# Shaping a minibinder for a cyanobacterial methyltransferase

The starting design is an 84-residue minibinder that rests two helices and a strand against its target, a class I SAM-dependent methyltransferase from Cyanophyceae. All structures and binding outcomes here are computed, not measured.

Target: MKFDRPEQQIQKSWEANADAWTRAIEQNSIESRRAATDEAILQAVLRYGHRRVLDVGCGEGWLGRALAKHGVEVVGVDASRGLIDRAIEKSSGCFRAIGYDDIIADPLILGQSYDGIVCNFSLLGEEIGGLLRSLRQATVSDGHLLIQTVHPFTACQQQPYVDGWKIETFDNFGGAFREPMPWYFRTVSSWFQQVSKSGWRVCEFQEPIHPQTKIPLSMLLICQSPDD

Starting binder: MSLDQELARSPDGQILLLAIAVFRYGNDIKYSKGDKKRILKNEDEMSVDEIVKRLKKVRKRAGVSEDEFKEYLKENGLTSSSLE

Predicted structure:
Amino acid sequence: MKFDRPEQQIQKSWEANADAWTRAIEQNSIESRRAATDEAILQAVLRYGHRRVLDVGCGEGWLGRALAKHGVEVVGVDASRGLIDRAIEKSSGCFRAIGYDDIIADPLILGQSYDGIVCNFSLLGEEIGGLLRSLRQATVSDGHLLIQTVHPFTACQQQPYVDGWKIETFDNFGGAFREPMPWYFRTVSSWFQQVSKSGWRVCEFQEPIHPQTKIPLSMLLICQSPDD
Amino acid sequence: MSLDQELARSPDGQILLLAIAVFRYGNDIKYSKGDKKRILKNEDEMSVDEIVKRLKKVRKRAGVSEDEFKEYLKENGLTSSSLE
């Protein structure tokens, strides 16, 4: 399967599957999220004491709702109007329908003074450097960027361990998902390289592990802008 | 098969891939306690010499020539001596 404009297809898939995603999150039906990855990103934000957080690719807003219970101010952005509408229905938080190209064109569209920026399973395209550089402008001095992604060793599954486009068919998510999603697989070294080239520095690394199978489910990179 | 692909196929190789990434890009990186034990054997960092020693054991299985191995080491900054 191939796509002429894979980044546009990613957005098309999120929009087409907005209801399916919302139901899956409400029902807590995604095993990796239930087993480890939701808790990993939530605890990372709380442990660093972040008070004003930008949730990039926030979907229907679950992380913002969870963090708000701890007094954290969260602004959520997602390109999917359908998901943002769901987020607004579920809470009084700040949610805006903003795509990555808009952020690259005008970083001030996000607001400023975030001490934490979260990209939780939301960096799916091949080109992420422009976005990551733009996010530095929204971040306070010594603020953090937190990236959680499917663990590269687990995600490659017998396929070649090399950067490249993959297809998520959602077969393990049940029958409600209608549109497959392309996503750009990166090796561990490629992830670290992308972060470094974008002016961020990895300062903490975690591998959330399924408590029964002991398989690493995700990779969590906590990054900081270098002091200059 | 590339050395990276051979390494990705086993837990010991995956540890080396992580150690190489941290060596290249992760100045003063903080690990969880479990990851530090698994990846660094409870040392502050895995030395270049230890990484290269373990990579040599995998090289023959992956079918990587000595010249290709030297290039791999150079590309990843894994020369154990600045004079080599």
């Amino acid at each position: 399967m191939k796509f002429d404009r894979p980044e546009q297809q990613i957005q098309k898939s999120w929009e087409a599957n907005a209801d399916a995603w919302t139901r899956a999150i409400e029902q807590n039906s995604i095993e990796s999220r239930r087993a480890a990855t939701d808790e990993a990103i939530l605890q990372a934000v709380l442990r660093y004491g972040h008070r004003r957080v930008l949730d990039v690719g926030c979907g229907e807003g679950w992380l913002g709702r969870a963090l708000a219970k701890h007094g954290v101010e969260v602004v959520g952005v997602d390109a999917s109007r359908g998901l943002i509408d769901r987020a607004i229905e579920k809470s009084s938080g700040c949610f805006r329908a903003i795509g990555y190209d808009d952020i690259i064109a005008d970083p001030l569209i996000l607001g400023q003074s975030y001490d934490g920026i979260v990209c939780n399973f939301s960096l799916l395209g091949e080109e992420i450097g422009g976005l990551l550089r733009s996010l530095r402008q929204a971040t306070v001095s010594d603020g953090h960027l937190l990236i959680q992604t499917v663990h590269p060793f687990t995600a490659c599954q017998q396929q070649p361990y090399v950067d490249g486009w993959k297809i998520e068919t959602f077969d393990n998510f049940g029958g409600a998902f209608r549109e497959p999603m392309p996503w750009y697989f990166r090796t561990v070294s490629s992830w670290f390289q992308q972060v470094s080239k974008s002016g961020w520095r990895v300062c903490e690394f975690q591998e959330p592990i399924h408590p029964q199978t002991k398989i690493p489910l995700s990779m969590l990179l906590i990054c900081q802008s270098p002091d200059d | 098969m590339s050395l990276d692909q051979e390494l990705a196929r086993s837990p010991d190789g995956q540890i080396l891939l992580l150690a190489i990434a941290v060596f290249r890009y992760g100045n003063d990186i903080k690990y969880s306690k479990g990851d530090k034990k698994r990846i660094l054997k409870n040392e502050d960092e895995m030395s270049v010499d230890e990484i290269v020693k373990r990579l040599k054991k995998v090289r023959k299985r992956a079918g990587v020539s000595e010249d290709e191995f030297k290039e791999y080491l150079k590309e990843n900054g894994l020369t154990s001596s600045s004079l080599e």

The binder's first helix lies against target loop residues P160 and Y161. Its second covers a hydrophobic patch formed by target F153, V188, F192 and F205. Its first strand pairs with a target strand, through backbone hydrogen bonds from binder K30 to target C203 and F205.

## Step 1: D4L + L18F

Binder D4, in the first helix, grazes target Y161, while L18, in the second, sits against target F153, V188 and F205. Relative to the starting design, these mutations make the predicted interaction much weaker.

L4 leans on target Y161, and F18 extends to target H151, E207 and M219, but binder K30 loses its backbone bond to target F205. The bulky ring may disturb the strand pairing. Neither mutation is kept.

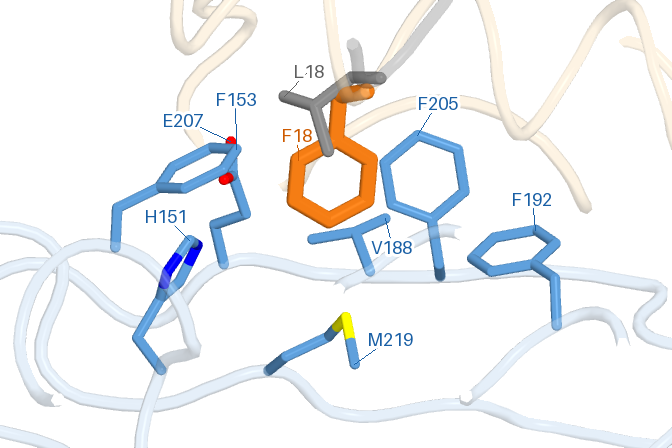
L18F, with the old side chain gray, the new one orange, and target residues including F153, V188 and F205 blue. Throughout, dashed lines are the polar contacts of just the one model drawn; some don't hold up in repeat predictions, and the text doesn't count them.

## Step 2: Q14V + I29F

Binder Q14, in the second helix, touches target F153, and strand residue I29 meets target F192, V202 and E204. The binder bearing both mutations is predicted to fall far short of the starting design.

No reliable bound arrangement emerges, so contacts cannot explain the loss.

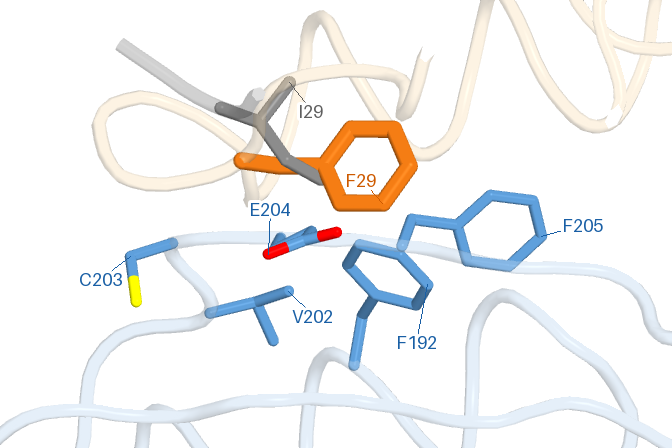
I29F laid onto the earlier pose, near target F192, V202 and E204.

## Step 3: D35N + I51L

Binder loop residue D35 sits near target E207, another negative charge, while I51, in the third helix, has no stable target contact. What this pair does, basically, is leave predicted binding about as it was.

Neither new residue engages the target. Binder Y31 and S32 gain hydrogen bonds, but R38 loses its salt bridge to target E207, so the effects may cancel. The starting design stays.

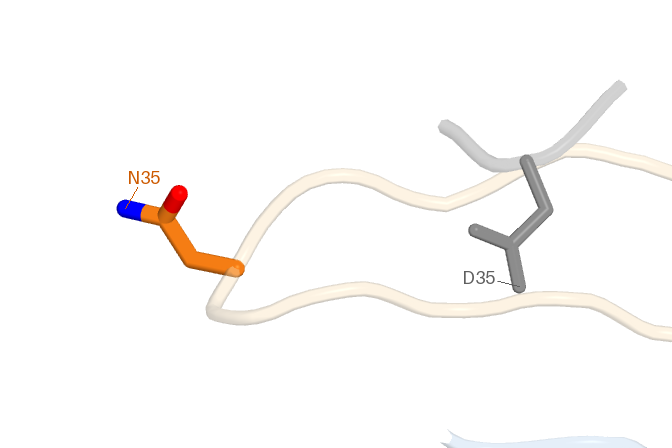
D35N, with the old binder laid onto the new pose and no target residue close enough to draw.

## Step 4: G26S + S32I

Binder G26, ending the second helix, makes no lasting contact, and strand residue S32 only brushes target F205. When these mutations are applied, binding is expected to strengthen.

S26 rests on target F192 and hydrogen-bonds to the backbone of target V202. I32 lies against target E204 and Q206, forming backbone bonds with F205 and E207. Beta-branched residues favor strands, so isoleucine may steady the pairing, though either mutation could drive the gain. Both are carried forward.

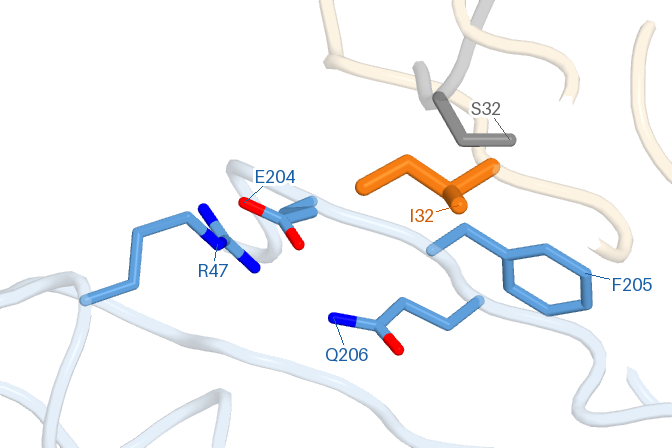
S32I beside target R47, E204, F205 and Q206.

## Step 5: Q5R + N27I

Binder Q5, in the first helix, hydrogen-bonds to the backbone of target Q159 and Y161, while loop residue N27 skims target R201. Relative to the best design so far, the pair makes the modelled interaction much weaker.

R5 still touches target P160 but loses those bonds, and I27 remains peripheral. Glutamine's amide, which both donates and accepts hydrogen bonds, probably suits this loop better.

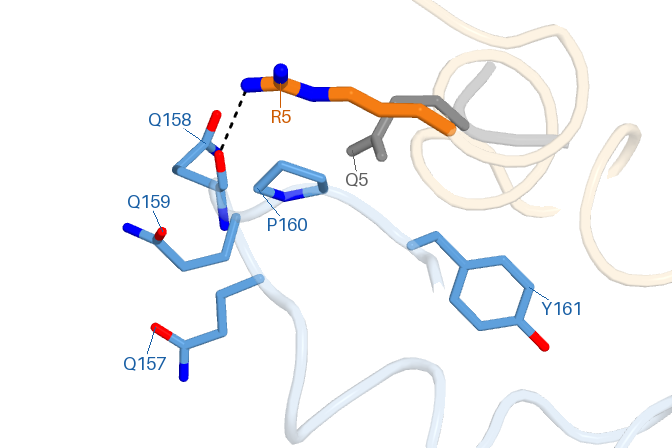
Q5R against the target loop from Q157 to Y161.

## Step 6: V22L + D28I

Binder V22, in the second helix, contacts target F192, and strand residue D28 just reaches target C203. In the prediction, this variant greatly underperforms the best design so far.

Its position on the target is uncertain. Leucine might crowd target F192, but no contacts are available to check this.

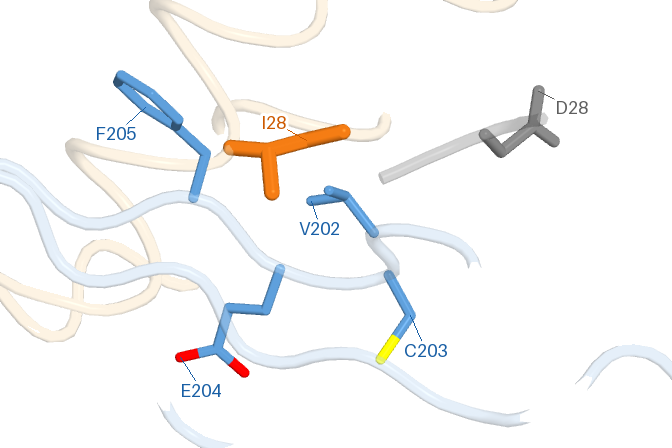
D28I laid onto the earlier pose, beside target V202 through F205.

## Step 7: I29V + G34M

Binder I29 now rests on target V202 and C203, while loop residue G34 grazes target E207 and I209. The pair's effect is to reduce predicted binding sharply.

V29 meets target V202 and E204, M34 makes only glancing contacts, and binder K33 leaves target E207. The loop may need glycine's flexibility, although this step cannot separate the mutations.

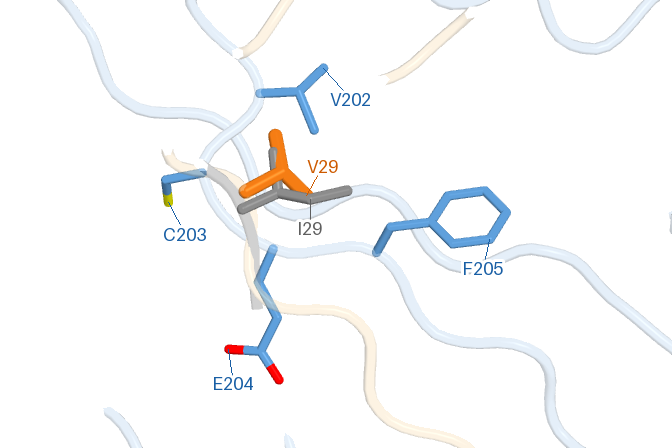
I29V beside target V202, C203, E204 and F205.

## Step 8: Q14V + Y31F

Binder Q14 touches target F153, while strand residue Y31 lies against target F205 and hydrogen-bonds to E207. With both mutations applied, binding is expected to weaken greatly.

The variant finds no dependable placement. Phenylalanine lacks the hydroxyl for that hydrogen bond, but Q14V, also present in step 2, could equally be responsible.

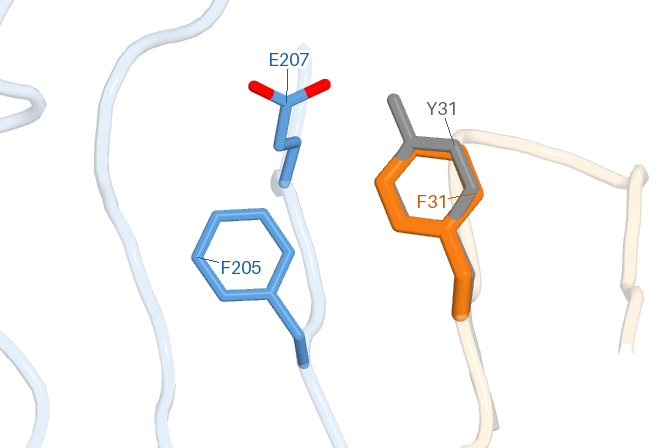
Y31F beside target F205 and E207.

## Step 9: Y25D + I29R

Binder Y25, in the second helix, covers target F192, Q193 and S196, and I29 contacts target V202 and C203. Compared with the best design so far, these mutations make the computed interaction far weaker.

There is no trustworthy complex to inspect. Plausibly, putting charges against this largely nonpolar surface costs too much in lost hydration.

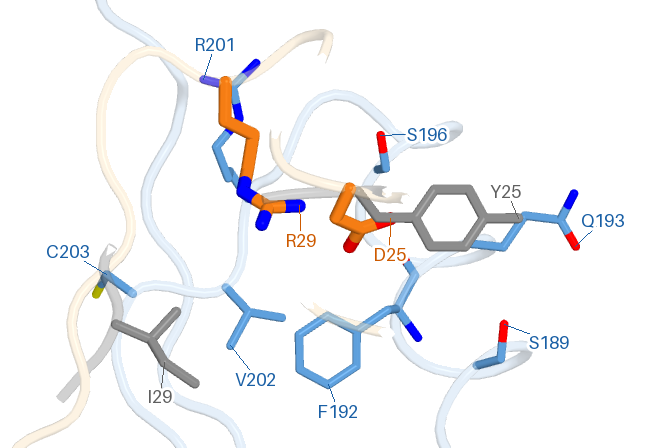
Y25D + I29R laid onto the earlier pose, near target F192, Q193 and V202.

## Step 10: I32L + K33M

Binder I32 pairs with the backbone of target F205 and E207, and its strand neighbor K33 touches target E207 and I209. The binder carrying these mutations is predicted to trail the best design so far by a wide margin.

Both new residues merely brush the target, and the backbone bonds at binder position 32 vanish. Leucine is similarly hydrophobic but not beta-branched, suggesting that strand preference matters here.

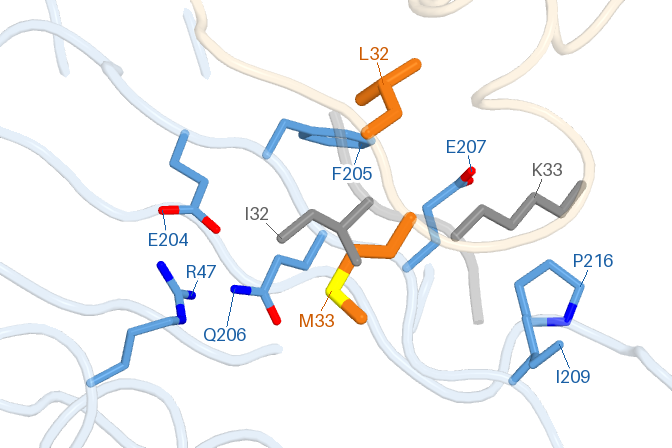
I32L + K33M near target F205, Q206, E207 and I209.

## Step 11: Q14Y + A21I

In the binder's second helix, Q14 meets target F153 and A21 meets target F192. What these mutations do is reduce predicted binding.

Y14 adds a hydrogen bond to target E207, and I21 reaches target V188 and S189. However, binder Q5 and A8 lose contacts with target P160 and Y161, respectively. The added bulk may shift the first helix on that loop.

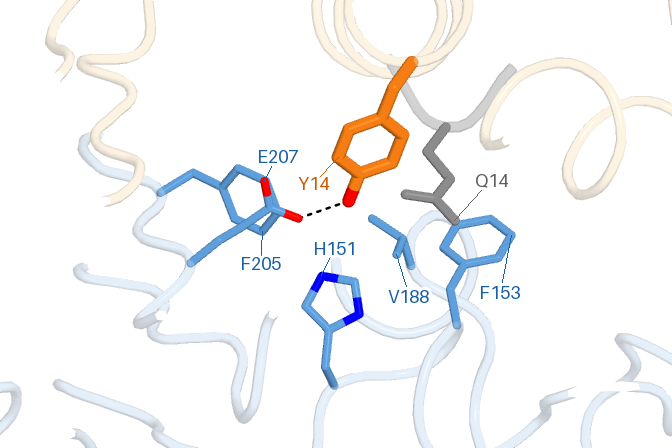
Q14Y among target H151, F153 and E207.

## Step 12: A8M + I29M

Binder A8, in the first helix, sits against target Y161, and I29 against target V202 and C203. When both become methionine, the hold on the target is expected to weaken severely.

No clear binding mode results. Both sites may be too snug for a long side chain.

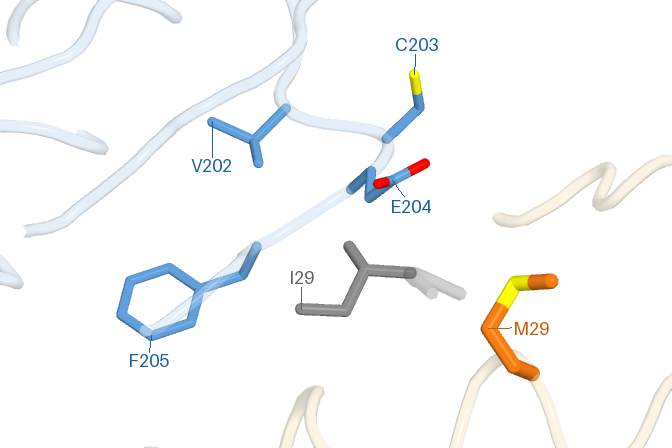
I29M laid onto the earlier pose, beside target V202 through F205.

## Step 13: A21Y + G34R

Binder A21 contacts target F192, while G34 lightly touches target E207 and I209. Against the best design so far, the pair makes the predicted interaction much weaker.

The binder cannot be placed reliably. Enlarging these positions also accompanied losses in steps 7 and 11, so either may need to stay small.

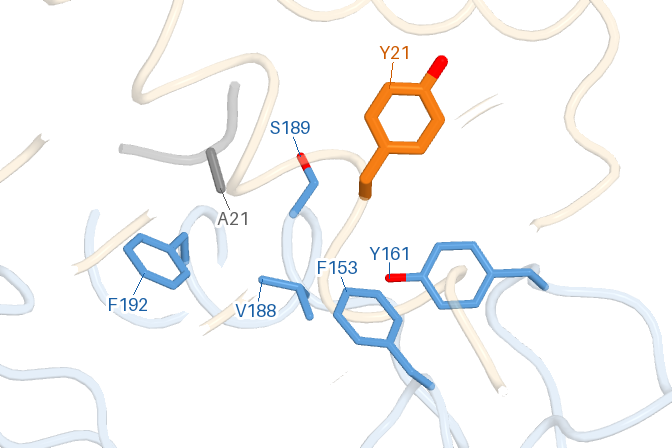
A21Y laid onto the earlier pose, near target V188, S189 and F192.

## Step 14: D28S + I29V

On the binder's strand, D28 grazes target C203, and I29 lies against target V202 and C203. The binder bearing this pair is predicted to outperform the best design so far.

S28 makes only light contact, while V29 nestles against target V202, E204 and F205. Valine may fit the paired strands more neatly, or removing aspartate's charge may help. Since I29V also appeared in step 7, the accompanying mutation evidently matters. Both mutations are kept.

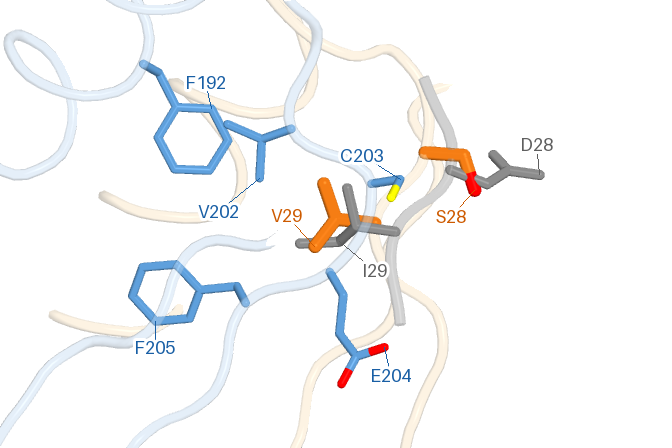
D28S + I29V near target F192 and V202 through F205.

## Step 15: A21L + S26M

Binder A21 and S26 both touch target F192, and S26 also bonds to the backbone of target V202. Basically, these mutations cut predicted binding steeply.

No convincing complex appears. Methionine cannot replace serine's side-chain hydrogen bond, and leucine may overfill alanine's space.

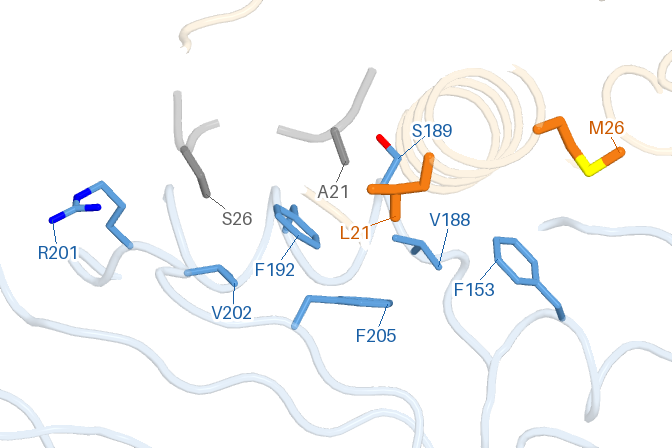
A21L + S26M laid onto the earlier pose, near target V188, F192 and V202.

## Step 16: V22F + Y25I

Binder V22 and Y25 both lean on target F192, with Y25 also touching target S196 and hydrogen-bonding to Q193. Once these mutations are applied, binding is expected to weaken greatly.

F22 reaches target F205, but I25 retains only target F192. Binder S26 loses its bond to target V202, and binder V29 leaves target F205. Crowding by the new ring and the loss of tyrosine's reach may both contribute.

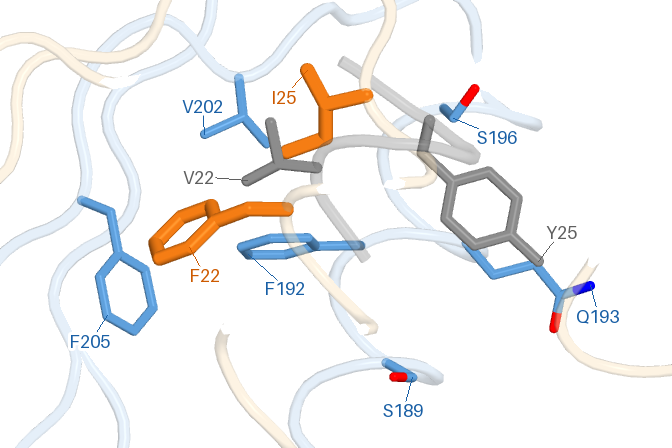
V22F + Y25I near target F192, Q193, S196 and F205.

## The final design

The best design comes from step 14 and carries G26S + D28S + I29V + S32I. It is predicted to bind far better than the start, with a confidently modelled interface.

Final binder: MSLDQELARSPDGQILLLAIAVFRYSNSVKYIKGDKKRILKNEDEMSVDEIVKRLKKVRKRAGVSEDEFKEYLKENGLTSSSLE

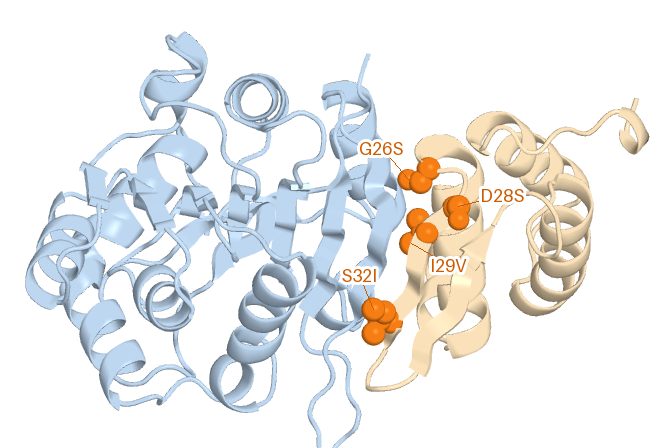
The final complex, with the target pale blue, the binder pale orange, and side chains that differ from the start as orange spheres.

## What this target wants

Because mutations came in pairs, preferences at single positions are inferences. The predictions favor a binder strand paired with target C203 through E207, held by backbone bonds from binder K30 and I32. They favor beta-branched residues at binder positions 29 and 32, serine at 28, and a tyrosine at 31 that hydrogen-bonds to target E207.

Around target F192, they favor a compact helix face: leucine at binder position 18, small side chains at 21 and 22, tyrosine at 25 and a hydrogen-bonding serine at 26. Binder A8, Q14 and L17 cover target F153, while binder Q5 holds the backbone of target Q159 and Y161.

The predictions argue against extra bulk at binder positions 18, 21, 22, 29 and 34, and against charges at 25 and 29. Larger side chains often touch more of the target, but here that tends to come with lost contacts along the strand or loop.